# An antibody Fv against a Pleomorphomonas AsnC family regulator

The starting design was an antibody Fv that sat across a helix and the adjoining loop of its target, an AsnC family transcriptional regulator from Pleomorphomonas. All structures and binding effects were computed, not measured. Residues were numbered sequentially along each chain, not by an antibody convention.

Target sequence: MKPVFIQLQCAPGRTYAVADAIYALEIASELYSTSGEYDLLMKVYVDASAHDDIGKFINEKISSIPGIVRTLTTLTFRAF

Starting design: VH: QITLKESGPTLVKPTQTLTLTCTVSGFSLKSYWVHWIRQPPGKALEWLGVIIINGIKLYNAAFMSRLTITKDNSKNQVVLTMNNMDPVDTATYYCARSDFDHLAFDYWGQGTLVTVSS VL: DIQMTQSPSSLSASVGDRVTITCKASQDVYDYVAWYQQKPGKAPKLLIYDASNRFTGVPDRFSGSGYGTDFTFTISSLQPEDIATYFCQQDFEMPWTFGQGTKLEIK

Backbone model:
């Protein structure tokens, strides 16, 4: 399992609802409120197939959550 | 069938603590928000607060010094506790449901009138 | 807190009339406005959410519109069973706040 970091921009007034939906669906291992262009940062552990096709993971797990405007996904690789 | 029902005392003396229980059926407290809302006789509705799925408690600032909302997912219960009751707190108390798609209150309990008088 | 100012406070109309009620938010609430019907001694019923969407089972004569600060609720052809108080509510920013209501009577 590898960590992936996903930033979410939420519709105005909907950050609590988006965060609670992520919690209820048990998607994220960690979830943070952030400042700047994005409202939430989540850490997700994914298997090798999801890591190789992260677009499919996002479509299957996240696109159904109402109130997400856009996402920014950061894949991780071992430095050493 | 989705239902919500408020239960608890209907008469409370000033300074006493009110405890009301909302019992829900037909949906899971792991998937929906249940709020407390009150309506003083002849006046507008007032939102009191909610405990959301992740356990965060969101209260109307006007009441938050006296207000506690808890839930038990396994018992399908959401409990309102309101300290230091005053005659101005006389109202019909409702519990109501909302979801993530829209935060409007789609199903309401029948309400319970709580009278605060000596 | 966001104030929801509703008008008129009461109105009387005949069966078959078009009825219009307005609600003004003290700040931009986008389309996060709901409308409720409340009959005496009963809990409110949701009619409209997100300014214009009818809730499940709500008759077509009930409609809503608006965005930002100005919202309108319409009954296209008033029926005898529509005697109630109607009120708006914003669900954009906590605390959720409600209009004072419009008492609708049939003449």

The heavy chain covered the helix. Its W33, I52, I53, N54 and F100 converged on target D20, while W33 and L58 lay against target Y16. The light chain met the loop, with Y30, Y32 and F92 around target P12 and with D91 forming a salt bridge to target R14. Each mutant was compared with the template, meaning the best design up to that point.

## The target loop and the rim of the helix

If tested, light-chain Y32F was expected to come out behind the starting template. In CDR-L1, the tyrosine had rested against target R14 and hydrogen-bonded to the backbone of target P12. Phenylalanine kept the ring without the hydroxyl, so losing that polar group was a plausible cause, although the mutant could not be placed reliably on the target.

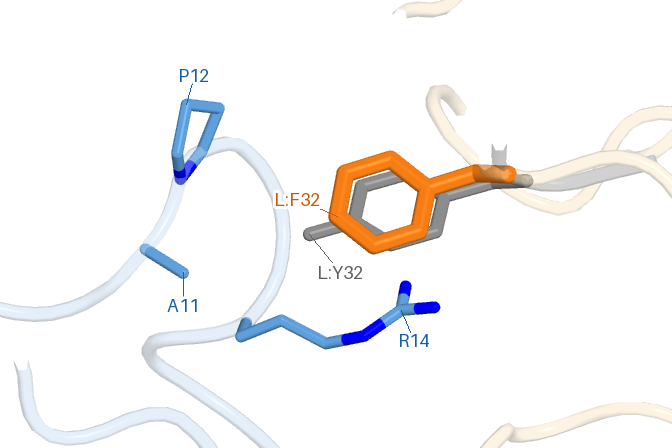
Light-chain Y32F near target A11, P12 and R14, with the old side chain in gray, the new one in orange and the target residues in blue. Throughout, dashed lines are the polar contacts of just the one model drawn; a bond that most other predictions lack is treated as absent in the text.

Upon the heavy-chain substitution N54D, the complex was predicted to form far less readily. This CDR-H2 asparagine had touched target Y23 and made both side-chain and backbone hydrogen bonds with target D20. No dependable structure emerged for the mutant, but replacing a neutral amide with a carboxylate would have removed a donor and set like charges side by side.

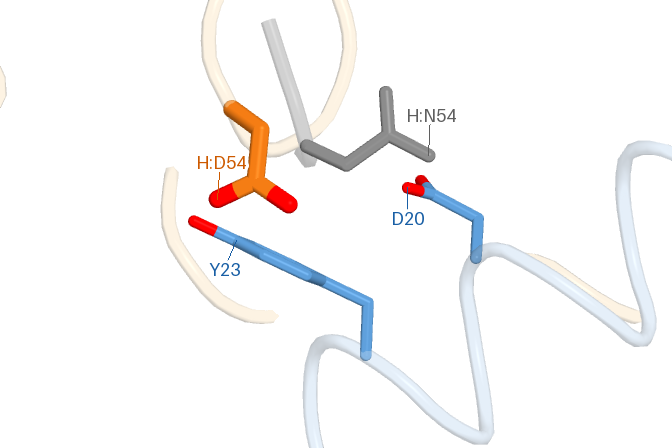
Heavy-chain N54D, laid onto the template's pose, beside target D20 and Y23.

Given light-chain Y32E, the Fv was predicted to bind the target worse. Glutamate could in principle have paired with target R14, but it lacked the ring that had lain against that arginine and could not donate a hydrogen bond to the target P12 backbone. With the mutant's placement uncertain, it could only be inferred that a complementary charge did not make up for those features.

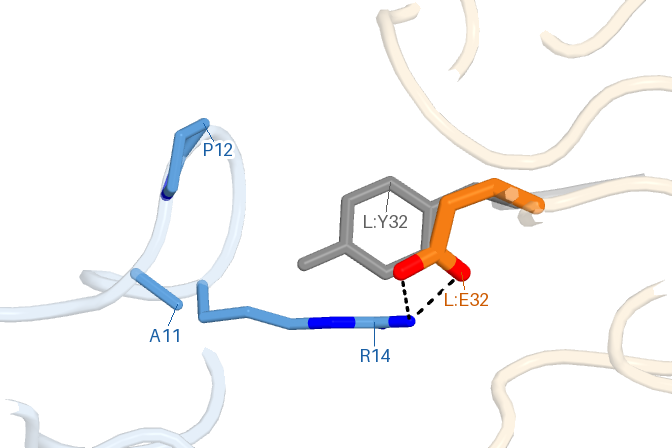
Light-chain Y32E with target A11, P12 and R14.

The thing to know about heavy-chain N54M was that it strengthened the modelled interaction. Methionine gave up the side-chain hydrogen bond to target D20, kept the backbone one, and lay across target A19, D20 and Y23. A flexible, uncharged side chain apparently gained more by covering this stretch of helix than the amide had by bonding to it. This mutant became the template.

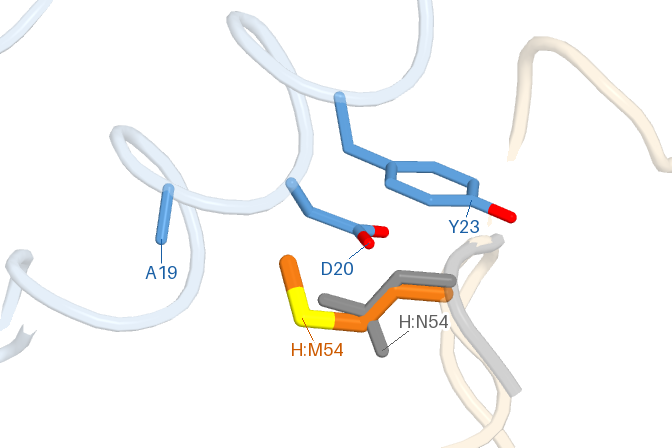
Heavy-chain N54M with target A19, D20 and Y23.

Due to light-chain F92V, the predicted interaction was reinforced. In CDR-L3, phenylalanine had covered target P12 and G13, whereas valine touched only P12. Across the interface, heavy-chain I52 gained a contact with target Y16. The smaller side chain may have let the Fv settle more favorably, since the local contacts alone did not explain the gain. The substitution was carried forward with heavy-chain N54M.

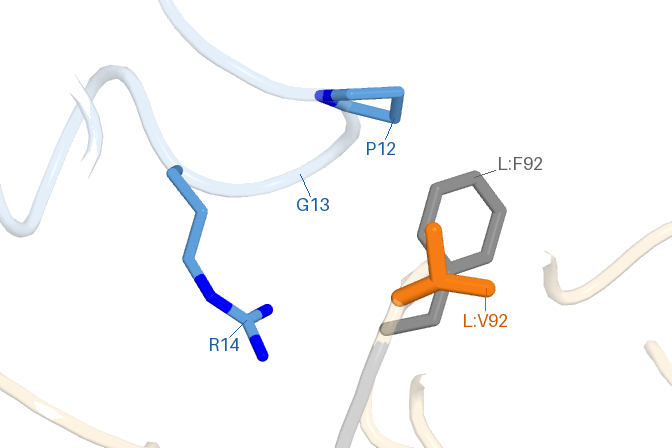
Light-chain F92V with target P12, G13 and R14.

## Around target D20, R14 and P66

With heavy-chain I52M, the Fv ranked far below the template in predicted binding. The CDR-H2 isoleucine had spanned target Y16 and D20, but methionine retained only Y16. Heavy-chain F100 also lost its contact with target D20, and light-chain Y32 its contact with target P12. These scattered losses suggested that exchanging a compact, branched side chain for a longer one had disturbed the seating of both chains.

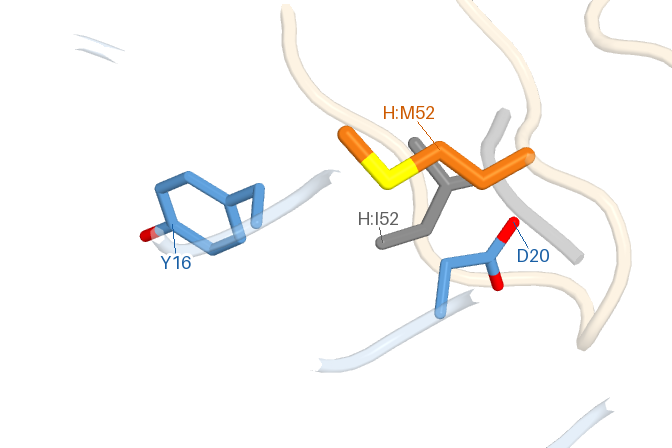
Heavy-chain I52M with target Y16 and D20.

If tested, light-chain Y32H was expected to come out level with the template. In this template the tyrosine simply leaned on target P12 and R14. Histidine stayed against R14 and hydrogen-bonded both to it and to the P12 backbone. Target R14 also gained a backbone hydrogen bond with heavy-chain H102 and a salt bridge with light-chain D50, while light-chain V92 lost touch with target P12.

The new polar bonds may have been offset by lost packing and the cost of shedding water. Tyrosine was retained.

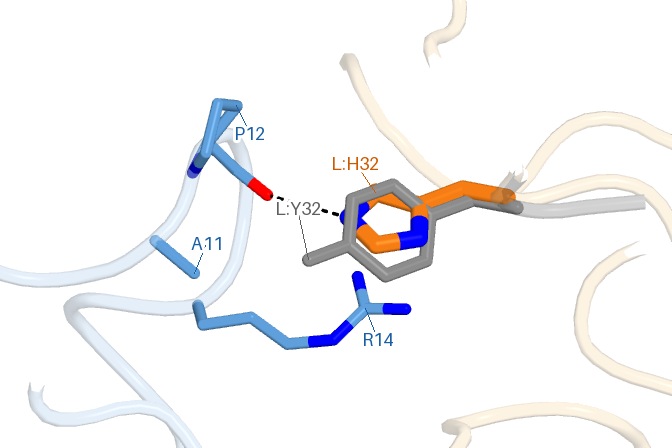
Light-chain Y32H with target A11, P12 and R14.

Upon heavy-chain D101A, the complex was predicted to form about as readily as before. The CDR-H3 aspartate had only grazed P66, in a separate target loop, and alanine made a fuller contact with it. Neither the lost charge nor this small nonpolar contact seemed to matter much at the edge of the site, and the template was unchanged.

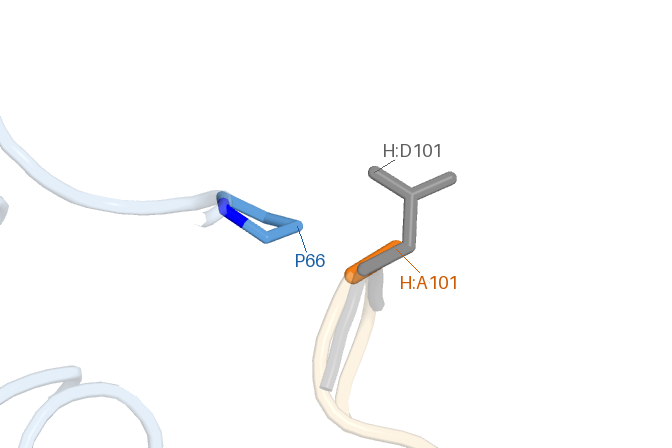
Heavy-chain D101A with target P66.

## The face of the helix

Given heavy-chain W33Y, the Fv was expected to bind far worse. The CDR-H1 tryptophan had covered target Y16, A17 and D20 while donating a hydrogen bond to D20. Tyrosine also offered a ring and a donor, yet the mutant yielded no trustworthy binding geometry. Probably its smaller ring and differently placed donor could not do both jobs at once.

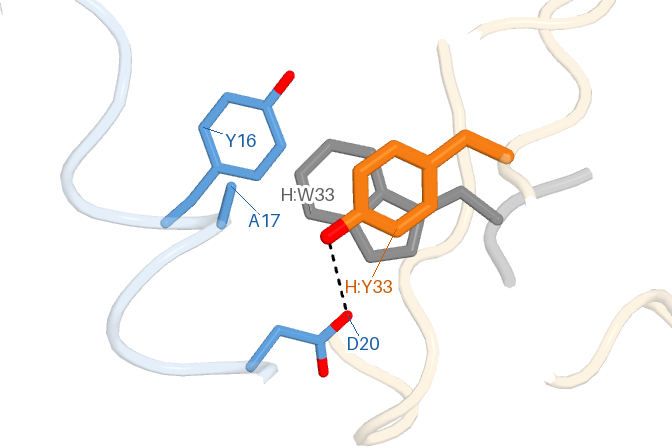
Heavy-chain W33Y with target Y16, A17 and D20.

The point about heavy-chain I53N was that it left the predicted binding essentially alone. Isoleucine had contacted target D20, Y23 and A24. Asparagine kept the first two contacts and the backbone hydrogen bond to D20, and added a side-chain bond to the same residue. Meanwhile, target Y16 lost heavy-chain I52 as a neighbor and gained light-chain M94. The exchanges appeared to balance, and isoleucine stayed in the template.

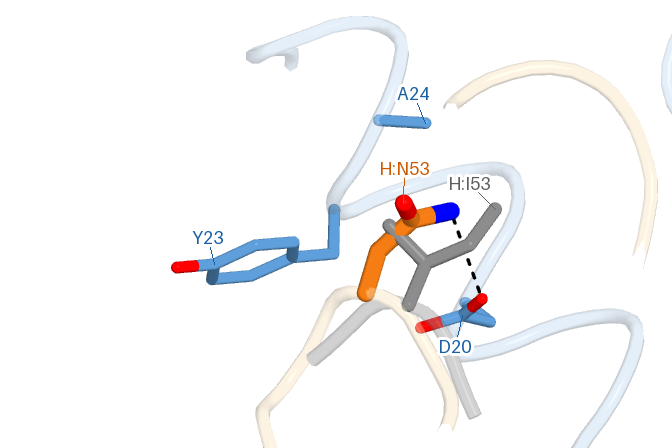
Heavy-chain I53N with target D20, Y23 and A24.

Owing to heavy-chain F100L, the computed interaction was reinforced. In the template, this CDR-H3 phenylalanine lay against target A17, D20 and A21, and leucine touched the same residues, so the contacts did not account for the difference. A smaller aliphatic group may simply have fitted the alanine-rich surface better than a rigid ring did. Leucine was taken into the template.

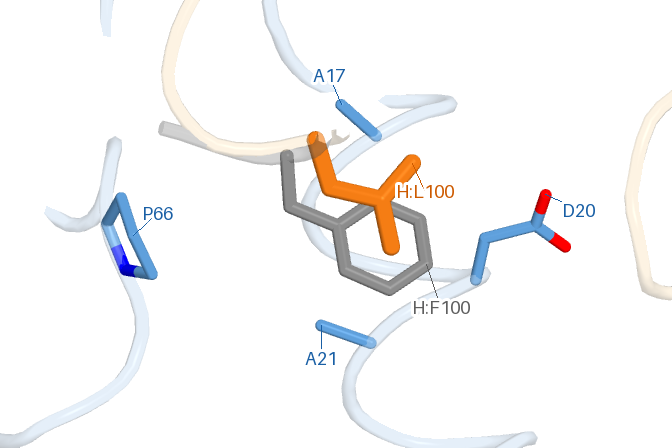
Heavy-chain F100L with target A17, D20, A21 and P66.

With heavy-chain W33I, the Fv fell far below the new template as a predicted binder. Isoleucine was hydrophobic, but had neither the broad indole face that had covered target Y16 and A17 nor a donor for target D20. Either loss could have contributed, though the modelled complex was too uncertain to show new contacts.

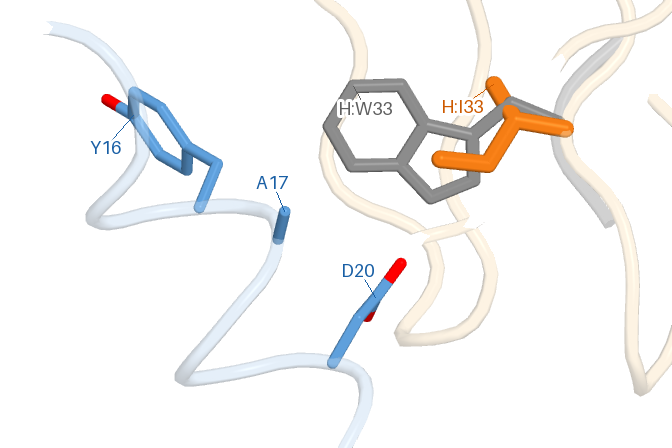
Heavy-chain W33I, laid onto the template's pose, beside target Y16, A17 and D20.

If put to the test, heavy-chain W33L was expected to finish far behind the template. Leucine branched differently from isoleucine but likewise could not hydrogen-bond through its side chain to target D20, and again no convincing placement was found. Taken with the tyrosine mutant, this suggested that the position depended on tryptophan's particular combination of size, flatness and donor geometry.

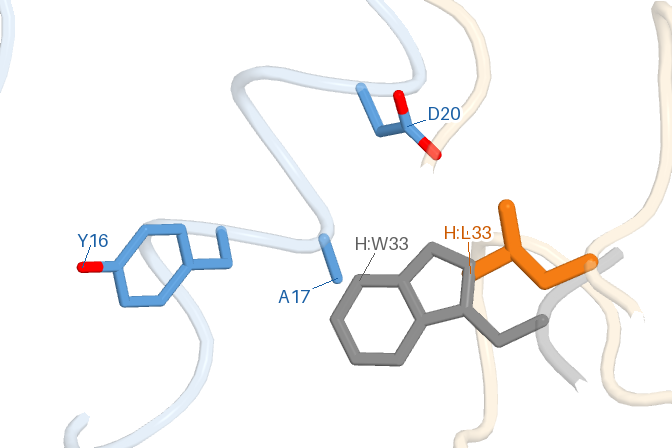
Heavy-chain W33L with target Y16, A17 and D20.

Upon heavy-chain L100N, the complex was computed to form far less readily. Leucine had reached target A17, D20 and A21, whereas asparagine touched only A17. Although similar in outline to leucine, it presented a polar amide to the target's methyl groups, which probably offered little in return for the water it displaced.

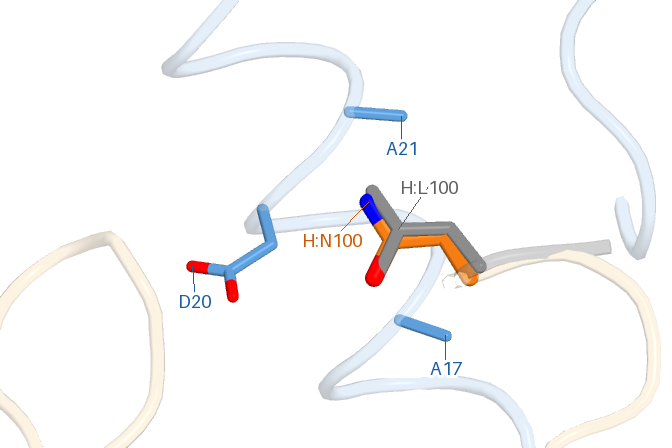
Heavy-chain L100N with target A17, D20 and A21.

Given heavy-chain L100T, the Fv was predicted to bind worse. Threonine also kept only target A17 and appeared too short to span the patch that leucine had covered. Its methyl group may explain why the penalty was milder than with asparagine, though the contacts did not distinguish the two. Leucine remained in place.

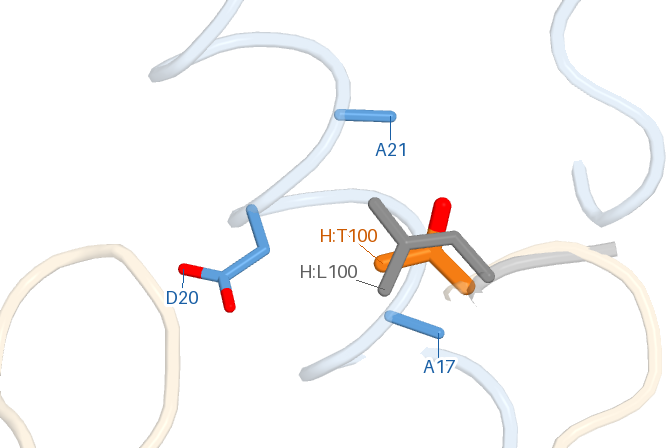
Heavy-chain L100T with target A17, D20 and A21.

## The interface as a whole

The best design combined heavy-chain N54M and F100L with light-chain F92V. It ranked far above the starting design in predicted binding, and its interface was modelled with moderate confidence.

Final design: VH: QITLKESGPTLVKPTQTLTLTCTVSGFSLKSYWVHWIRQPPGKALEWLGVIIIMGIKLYNAAFMSRLTITKDNSKNQVVLTMNNMDPVDTATYYCARSDLDHLAFDYWGQGTLVTVSS VL: DIQMTQSPSSLSASVGDRVTITCKASQDVYDYVAWYQQKPGKAPKLLIYDASNRFTGVPDRFSGSGYGTDFTFTISSLQPEDIATYFCQQDVEMPWTFGQGTKLEIK

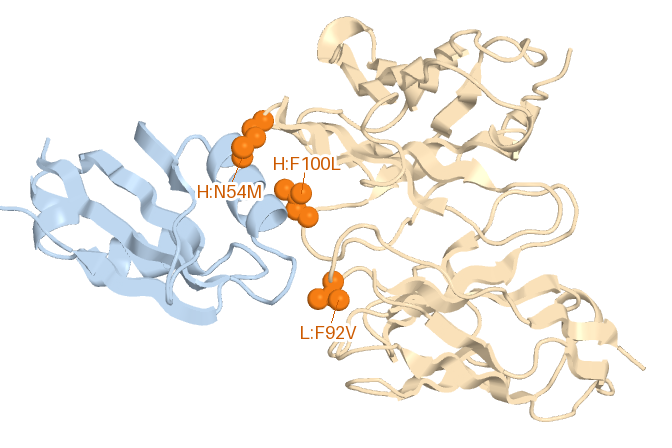
The whole final complex, with the target in pale blue, the binder in pale orange and the side chains that differ from the start as orange spheres.

On the helix, the predictions favored close, largely nonpolar packing around target D20, with hydrogen bonds from heavy-chain W33 and the CDR-H2 backbone. The heavy chain fared best with tryptophan at 33, a compact, branched isoleucine at 52, a flexible methionine at 54 and a mid-sized, nonpolar leucine at 100. Its positions 53 and 101 tolerated the alternatives tried.

At the target's P12 and R14, the predictions favored a small hydrophobic residue at light-chain 92 and a ring capable of hydrogen bonding, tyrosine or histidine, at light-chain 32. The salt bridge from light-chain D91 persisted but was never varied. The changes to avoid were phenylalanine or glutamate at light-chain 32 and, in the heavy chain, replacement of W33, methionine at 52, a short polar residue at 100, and a negative charge at 54 beside target D20.